Researcher: The surface this binder covers is a mostly helical face of a TPR domain-containing protein from Gammaproteobacteria, where small and nonpolar side chains lie among arginines and acidic residues. The binder is a 94-residue minibinder.

Target sequence: MQRIAALVVLVALAGCATNQRTSFPPPQGPASPTIPSPGRTPEPERVPERPSEPEVMPPRSAQEASSPAVLSLLGRADTLARNGNMDMAAATLERALDLEPRNAFVYQRLASVKLAQGQGGQAEAMARKSNSVAGDNPFVRADNWRLIAEARRVGGDRSGADEAMQRASSYRSASQQLMR

Starting binder: SDNEEKVREMQRLVERIERLLRGFDNDYAKYLIREAAEVLAPGRLDSDSMWDLWRLIRVLKGVTKKMKKADPSDDLDEILRIIDEILRILKEMS

Structure prediction before any mutation:
Amino acid sequence: MQRIAALVVLVALAGCATNQRTSFPPPQGPASPTIPSPGRTPEPERVPERPSEPEVMPPRSAQEASSPAVLSLLGRADTLARNGNMDMAAATLERALDLEPRNAFVYQRLASVKLAQGQGGQAEAMARKSNSVAGDNPFVRADNWRLIAEARRVGGDRSGADEAMQRASSYRSASQQLMR
Amino acid sequence: SDNEEKVREMQRLVERIERLLRGFDNDYAKYLIREAAEVLAPGRLDSDSMWDLWRLIRVLKGVTKKMKKADPSDDLDEILRIIDEILRILKEMS
């Protein structure tokens, strides 16, 4: 019985992200080595940042990040889940991903449905996919590591869950500093 | 309004679960209910916070059922009744 759950986890990890070193230190720098020279990369006609505010805050919620069509599907999935129709809720969330496949918040909702069903491996896969599309959004990453911790608890991996909670706390601290 | 009264009722129910869980040695259950209390703290209700609350309560139900299977008690039965009441309130808010 446990072999089926392990196979599902392995397939999901191979399909989403093969992260062998799961340490996510909070280096906020762009690790991407496409290093533009500090001088100028090319396009001076791009408007420089306005002096008043830096960039817009990353989205903190599905409402901030989602089209009206996806929000409608999220509302339908919410109603289905609260009524106990978990399989239909998951299917509705997958339709939302057909429309917006890089929406981190929809993956979080899928992870939540899988957790409510006791499917820790599938829940972790969805939360990791959310991380892979989240960019440098510490609000989303804090929530994702919390979901991963809960998923690992469902699967019986208490030490892995504790490690995931430490990462969630680091991103929560980063998100709180961003709110200051 | 009507949702504000339901939020206050869920806050009271969460506080009752938190008190009952003090008698148990299960840090994960205590974490789940503490997070539920934070979602219900004086902030605004939105679909994300209600979704988080629903998830936390559903996961807590599973954890509490495992605790009851391992060591039955009247307090765990009461926690499960309160959990089901919170889920009913959440269903009514949809």

How are variants compared?

Modeller: Every structure and effect is computed rather than measured, resting on a prediction of the interface. Each round changes the best binder so far, called the reference, and is judged against it.

Researcher: Should I expect aspartate 48 to glycine, in helix 3, to boost binding?

Modeller: No, expect a steep decline. Asp48 forms a salt bridge with target Arg109, hydrogen bonds to the backbone of target Ala62 and rests against the adjacent Ser61. Glycine has no side chain for this and can loosen a helix, which may explain why no reliable bound arrangement emerges.

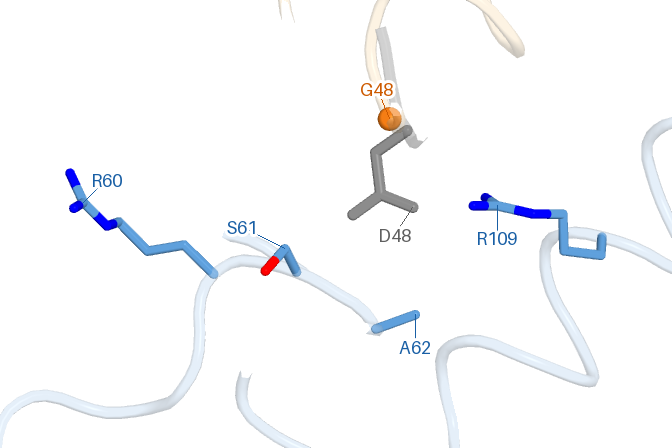
Aspartate 48 to glycine, with the old residue gray, the new one orange, and target Ser61, Ala62 and Arg109 blue. The close-ups each come from a single predicted structure, whose polar contacts are dashed; the description keeps to bonds found in a majority of the models.

Researcher: Does arginine 58 to tyrosine, with methionine 93 to leucine, do anything to binding at all?

Modeller: Yes, it greatly weakens predicted binding. In helix 3, Tyr58 keeps the arginine's contacts with target Met86 and Ala116. Loop residue 93 loses a glancing contact with target Arg82, and binder Lys91 leaves target Asn83. These small differences hardly explain such a drop.

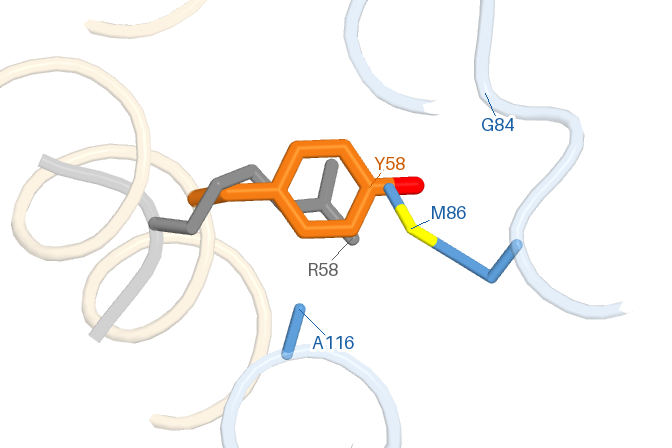
Arginine 58 to tyrosine, beside target Met86 and Ala116.

Researcher: Does the variant with aspartate 48 to leucine and methionine 50 to lysine gain or lose affinity?

Modeller: It loses much of its predicted affinity, and its placement becomes uncertain. Leucine cannot replace the salt bridge to target Arg109, and lysine puts a positive charge where Met50 grazes target Arg82. Either could contribute.

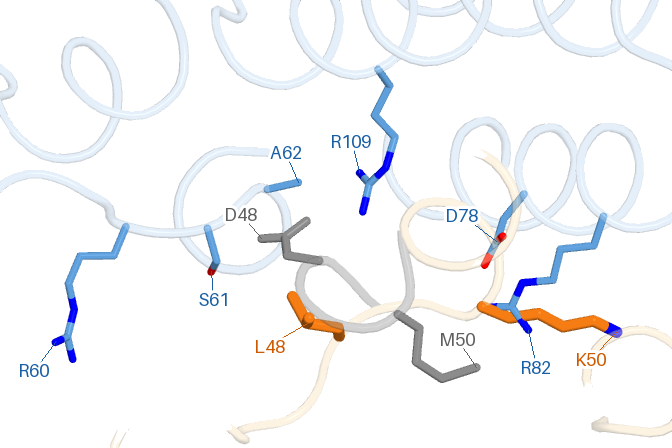
Aspartate 48 to leucine and methionine 50 to lysine, overlaid on the reference pose near target Arg82 and Arg109.

Researcher: Does tyrosine 31 to threonine, with tryptophan 54 to tyrosine, help or hurt?

Modeller: It hurts badly in the prediction, leaving no dependable pose. Tyr31 in helix 2 lies against target Met165, while Trp54 in helix 3 covers target Ala81, Met86 and Ala116. Both replacements are smaller and may leave this nonpolar surface poorly covered.

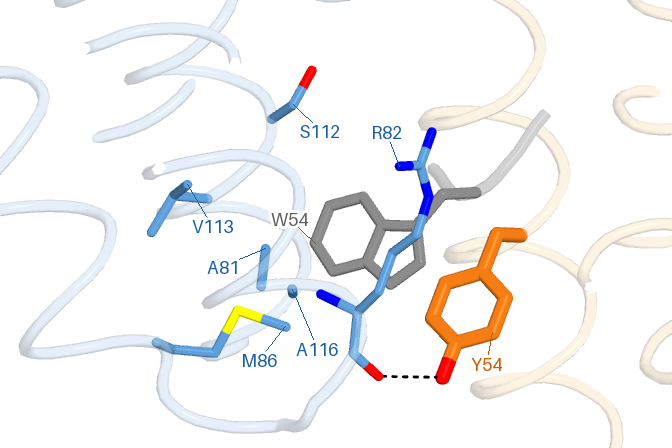
Tryptophan 54 to tyrosine, among target Ala81, Met86 and Ala116.

Researcher: Would you expect glutamate 38 to aspartate to help the binder engage the target?

Modeller: No, predicted engagement seems unaffected. Glu38 in helix 2 has no consistent partner, whereas Asp38 forms a salt bridge with target Arg172. That pairing apparently adds little, perhaps because water competes for both charges. The change is not kept.

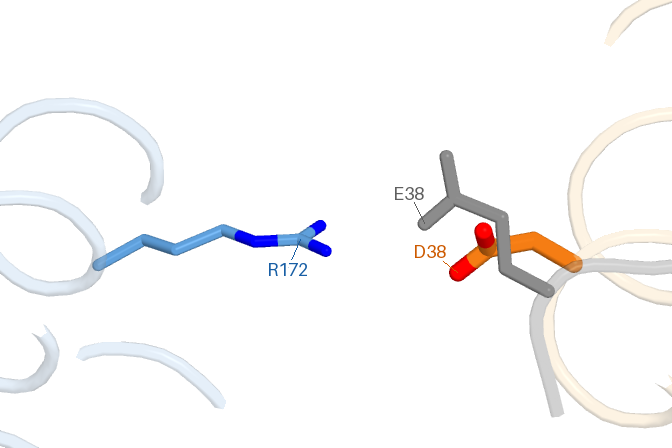
Glutamate 38 to aspartate, beside target Arg172.

Researcher: Is arginine 55 to lysine, in helix 3, tolerated without loss of affinity?

Modeller: No, predicted affinity falls sharply. Arg55 lies along target Ser112, Leu115 and Leu147, hydrogen bonds to that serine and forms a salt bridge with target Glu150, despite the nearby positive charge of target Arg146. Lysine keeps the charge but gives no trustworthy pose, suggesting that arginine's reach and broad hydrogen-bonding tip matter.

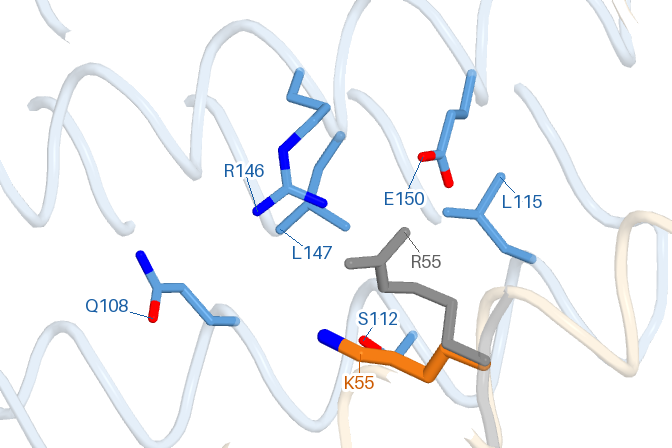
Arginine 55 to lysine, overlaid on the reference pose near target Ser112, Leu115 and Glu150.

Researcher: Should I expect a boost from arginine 55 to isoleucine with arginine 58 to methionine?

Modeller: No, expect a large decline, with no settled binding position. Methionine could plausibly cover target Met86 and Ala116 as Arg58 does, but isoleucine cannot pair with target Glu150. This round does not separate their effects.

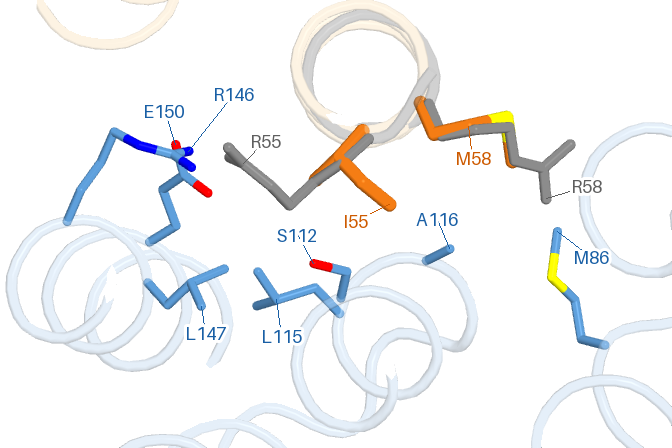
Arginine 55 to isoleucine and arginine 58 to methionine, near target Met86, Ala116 and Glu150.

Researcher: Does arginine 55 to tyrosine do anything to binding?

Modeller: Yes, it severely weakens modelled binding and leaves the pose in doubt. Tyrosine offers bulk and a hydroxyl, but its rigid, neutral ring probably cannot follow arginine's path past target Leu115 to Glu150.

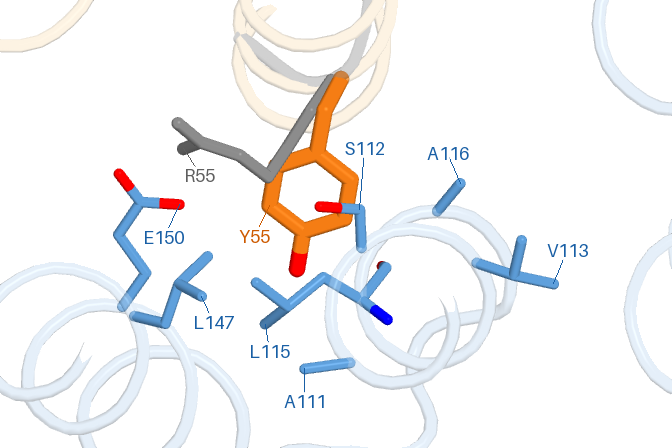
Arginine 55 to tyrosine, overlaid on the reference pose near target Leu115, Leu147 and Glu150.

Researcher: With tryptophan 51 to glutamate and arginine 55 to glutamate, is affinity gained or lost?

Modeller: It is predicted to be lost heavily, with no convincing docking. Trp51 in helix 3 nestles among target Ala77, Asp78, Ala81, Arg109, Ser112 and Val113, hydrogen bonding to the serine. The changes remove that ring and put negative charges near target Asp78 and Glu150, which probably repel them.

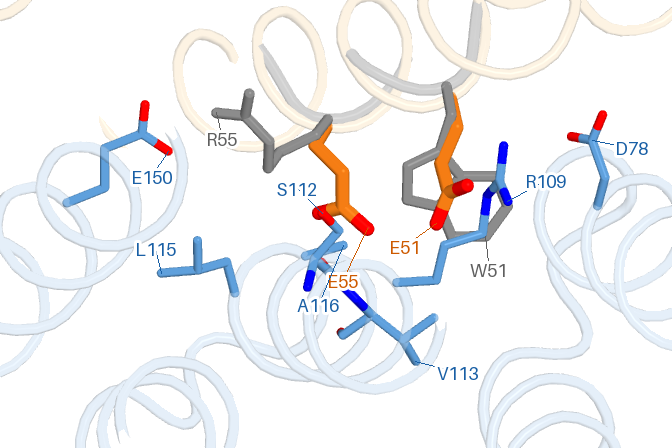
Tryptophan 51 and arginine 55 each to glutamate, overlaid on the reference pose near target Asp78, Ser112 and Glu150.

Researcher: Does arginine 58 to isoleucine help or hurt?

Modeller: Neither, by the prediction. Ile58 still touches target Ala116 but leaves Met86. Binder Glu35 gains a salt bridge with target Arg146, while binder Val59 loses target Leu115. A charge at position 58 thus seems dispensable, though the reference keeps its arginine.

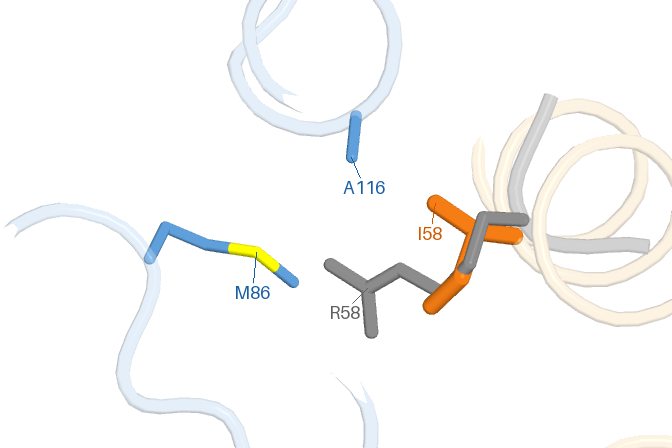
Arginine 58 to isoleucine, beside target Met86 and Ala116.

Researcher: Would you expect serine 47 to arginine, with leucine 56 to glutamine, to help engagement?

Modeller: No, these helix 3 changes are expected to hinder it greatly, and the binder cannot be placed reliably. Ser47 makes a backbone hydrogen bond with target Arg109, so arginine there may meet repulsion. Leu56 only brushes target Glu150, but a polar replacement might disturb the binder's own packing.

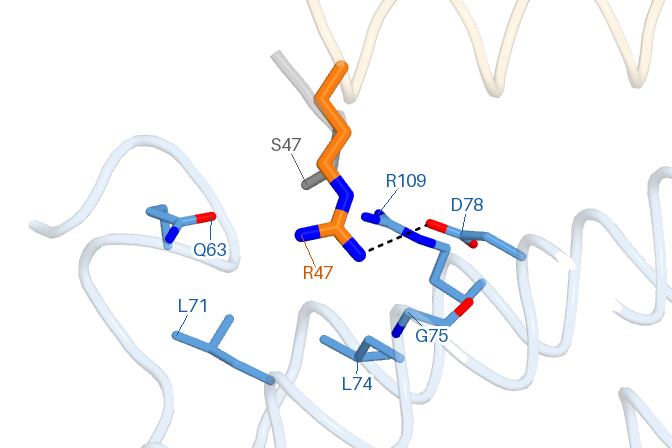
Serine 47 to arginine, near target Leu74, Asp78 and Arg109.

Researcher: Is arginine 55 to threonine, with arginine 58 to serine, tolerated?

Modeller: No, much of the computed affinity is lost. Thr55 keeps the hydrogen bond to target Ser112 but misses Leu115, Leu147 and Glu150, and Ser58 retains only target Ala116. The binder shifts, its Trp51 gaining a hydrogen bond to target Asp78 and its Tyr31 leaving target Met165. The shorter side chains seem unable to span this surface.

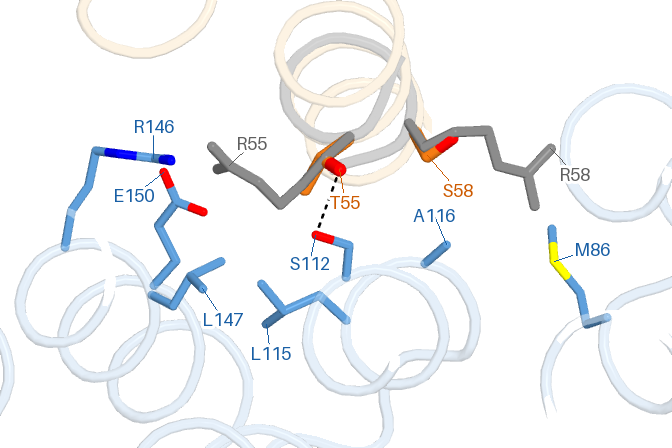
Arginine 55 to threonine and arginine 58 to serine, near target Ser112, Ala116 and Glu150.

Researcher: Should I expect tyrosine 28 to leucine and glutamate 35 to arginine, both in helix 2, to boost binding?

Modeller: Yes, a boost is predicted. Tyr28 touches target Arg153, while Leu28 also reaches Val154, a suitable nonpolar partner. Arg35 gives up the glutamate's salt bridge with target Arg172 and lies against target Arg146 despite their like charges. Binder Tyr31 moves from target Met165 to Glu150 and Arg153. Better packing may be responsible, but neither change is isolated. Both enter the new reference.

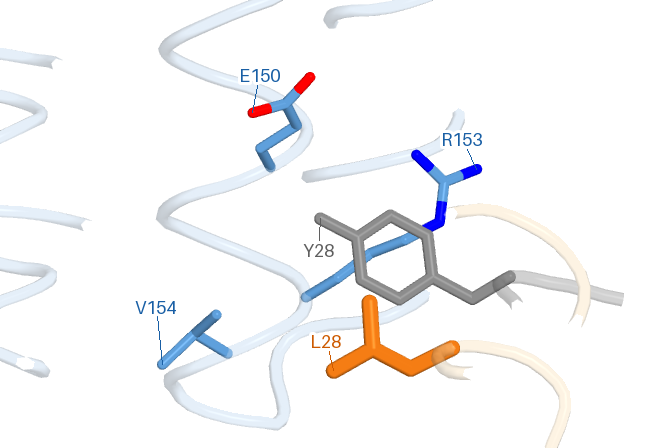
Tyrosine 28 to leucine, beside target Glu150, Arg153 and Val154.

Researcher: Does leucine 28 to phenylalanine do anything to binding?

Modeller: Yes, it greatly strengthens predicted binding. Phe28 keeps target Arg153 and Val154 and adds Glu150, probably because a flat ring fits across their carbon-rich parts. Binder Asp27 gains a salt bridge with target Arg153, while binder Tyr31 leaves that arginine, hydrogen bonds to target Glu150 and regains Met165. Binder Arg55 loses its hydrogen bond to target Ser112. Phe28 joins Arg35 in the reference.

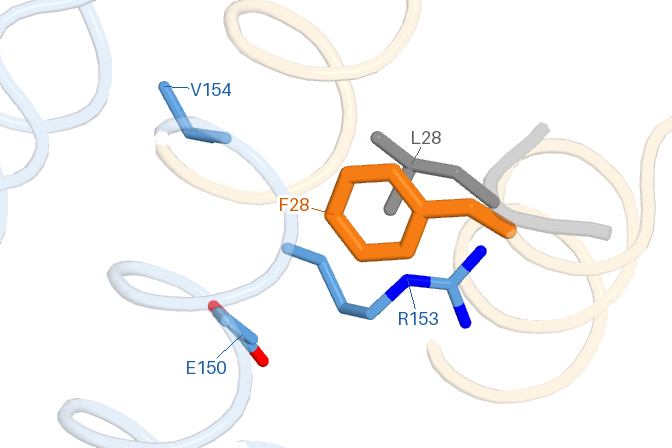
Leucine 28 to phenylalanine, beside target Glu150, Arg153 and Val154.

Researcher: Does the variant with phenylalanine 28 to arginine and methionine 50 to phenylalanine gain or lose affinity?

Modeller: It loses a great deal in the prediction and has no well-defined pose. Arg28 would bring a positive charge beside target Arg153, and a stiff ring may fit against target Arg82 less easily than flexible Met50. Either could be responsible.

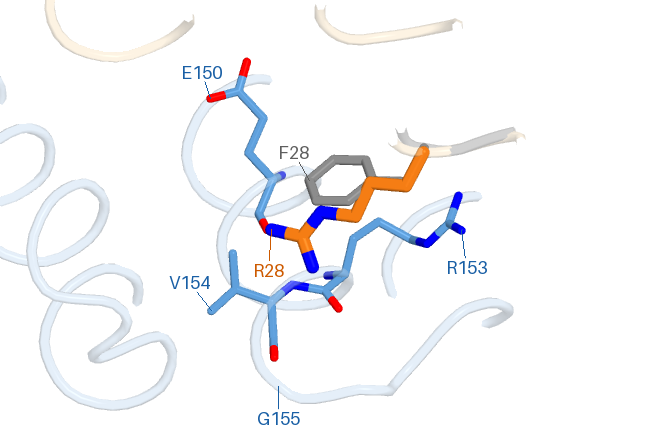
Phenylalanine 28 to arginine, overlaid on the reference pose near target Glu150, Arg153 and Val154.

Researcher: Does phenylalanine 28 to isoleucine help or hurt?

Modeller: It hurts modelled binding severely. Ile28 touches target Arg153 and Val154 but no longer Glu150, which also loses its hydrogen bond from binder Tyr31. Farther away, binder Trp54 leaves target Ser112, and binder Met93 loses a backbone hydrogen bond with target Arg82. Being nonpolar is apparently not enough to match the ring.

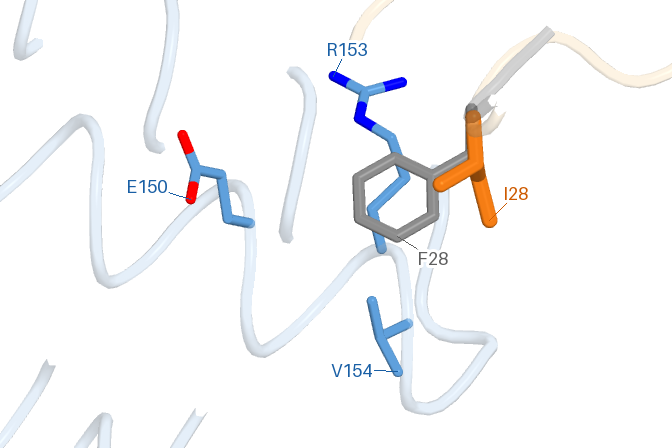
Phenylalanine 28 to isoleucine, beside target Glu150, Arg153 and Val154.

Researcher: Would you expect aspartate 27 to tryptophan, with arginine 55 to threonine, to help engagement?

Modeller: No, the pair is expected to hinder it. In helix 2, Trp27 leans on target Arg153 but forfeits the aspartate's salt bridges to Arg153 and Arg158. Thr55 keeps target Ser112 and Leu115 while losing Leu147 and Glu150. Binder Trp51 gains a hydrogen bond to target Ser112, and binder Trp54 leaves target Ser112 and Val113. The missing charge pairs are a plausible cause.

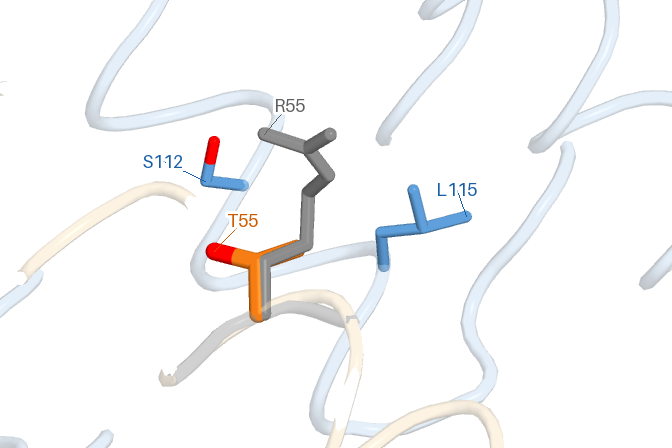
Arginine 55 to threonine, with the reference overlaid on the new pose, near target Ser112 and Leu115.

Researcher: Is tyrosine 31 to phenylalanine, with arginine 55 to methionine, tolerated without loss of affinity?

Modeller: No, predicted affinity drops steeply, and no credible pose remains. Both replacements keep nonpolar bulk but remove a polar partner of target Glu150: the hydroxyl of binder Tyr31 and the charge of binder Arg55. Covering that glutamate without satisfying it is probably costly.

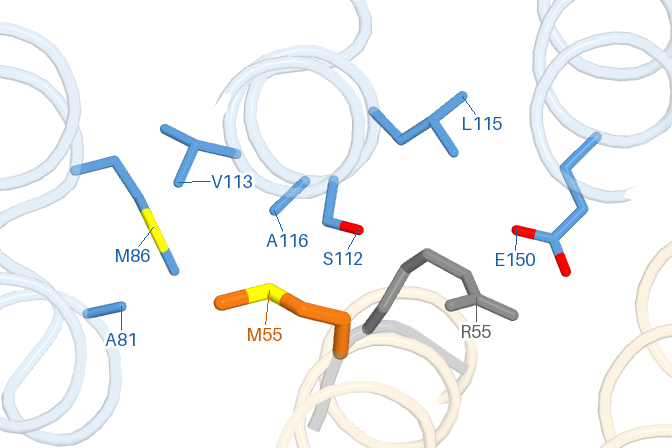
Arginine 55 to methionine, near target Ser112, Leu115 and Glu150.

Researcher: Which design comes out best overall?

Modeller: The one carrying tyrosine 28 to phenylalanine and glutamate 35 to arginine. It ranks far above the start, with a confidently predicted interface.

Its sequence: SDNEEKVREMQRLVERIERLLRGFDNDFAKYLIRRAAEVLAPGRLDSDSMWDLWRLIRVLKGVTKKMKKADPSDDLDEILRIIDEILRILKEMS

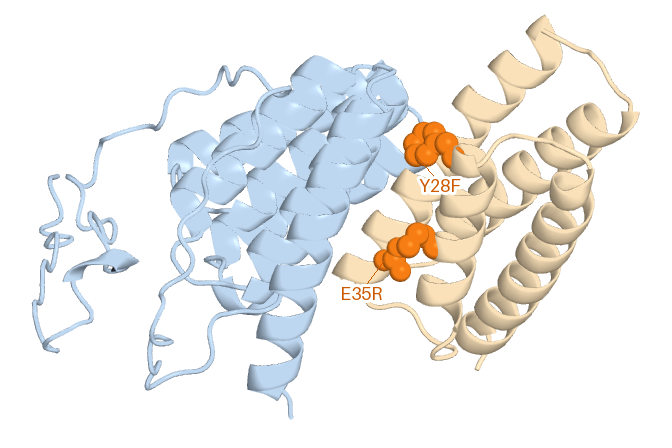
The whole final complex, with the target pale blue, the binder pale orange, and the changed side chains Phe28 and Arg35 as orange spheres.

Researcher: What does this target want from a binder?

Modeller: The predictions favor an interface carried by helices 3 and 2. On helix 3, they favor aspartate at 48 to pair with target Arg109, large rings at 51 and 54 over the patch around target Ala81 and Val113, and arginine at 55 reaching target Glu150. The case for the tryptophans rests on contacts and paired changes.

On helix 2, they favor phenylalanine at 28 across target Glu150, Arg153 and Val154. Paired changes also point, less firmly, to tyrosine at 31 for target Glu150 and aspartate at 27 for target Arg153 and Arg158. Binder Arg35 has no separately established benefit, while position 38 accepts aspartate and, on helix 3, position 58 accepts isoleucine.

The predictions disfavor removing the acid at 48, shrinking the aromatic side chains, or replacing binder Arg55, even with lysine.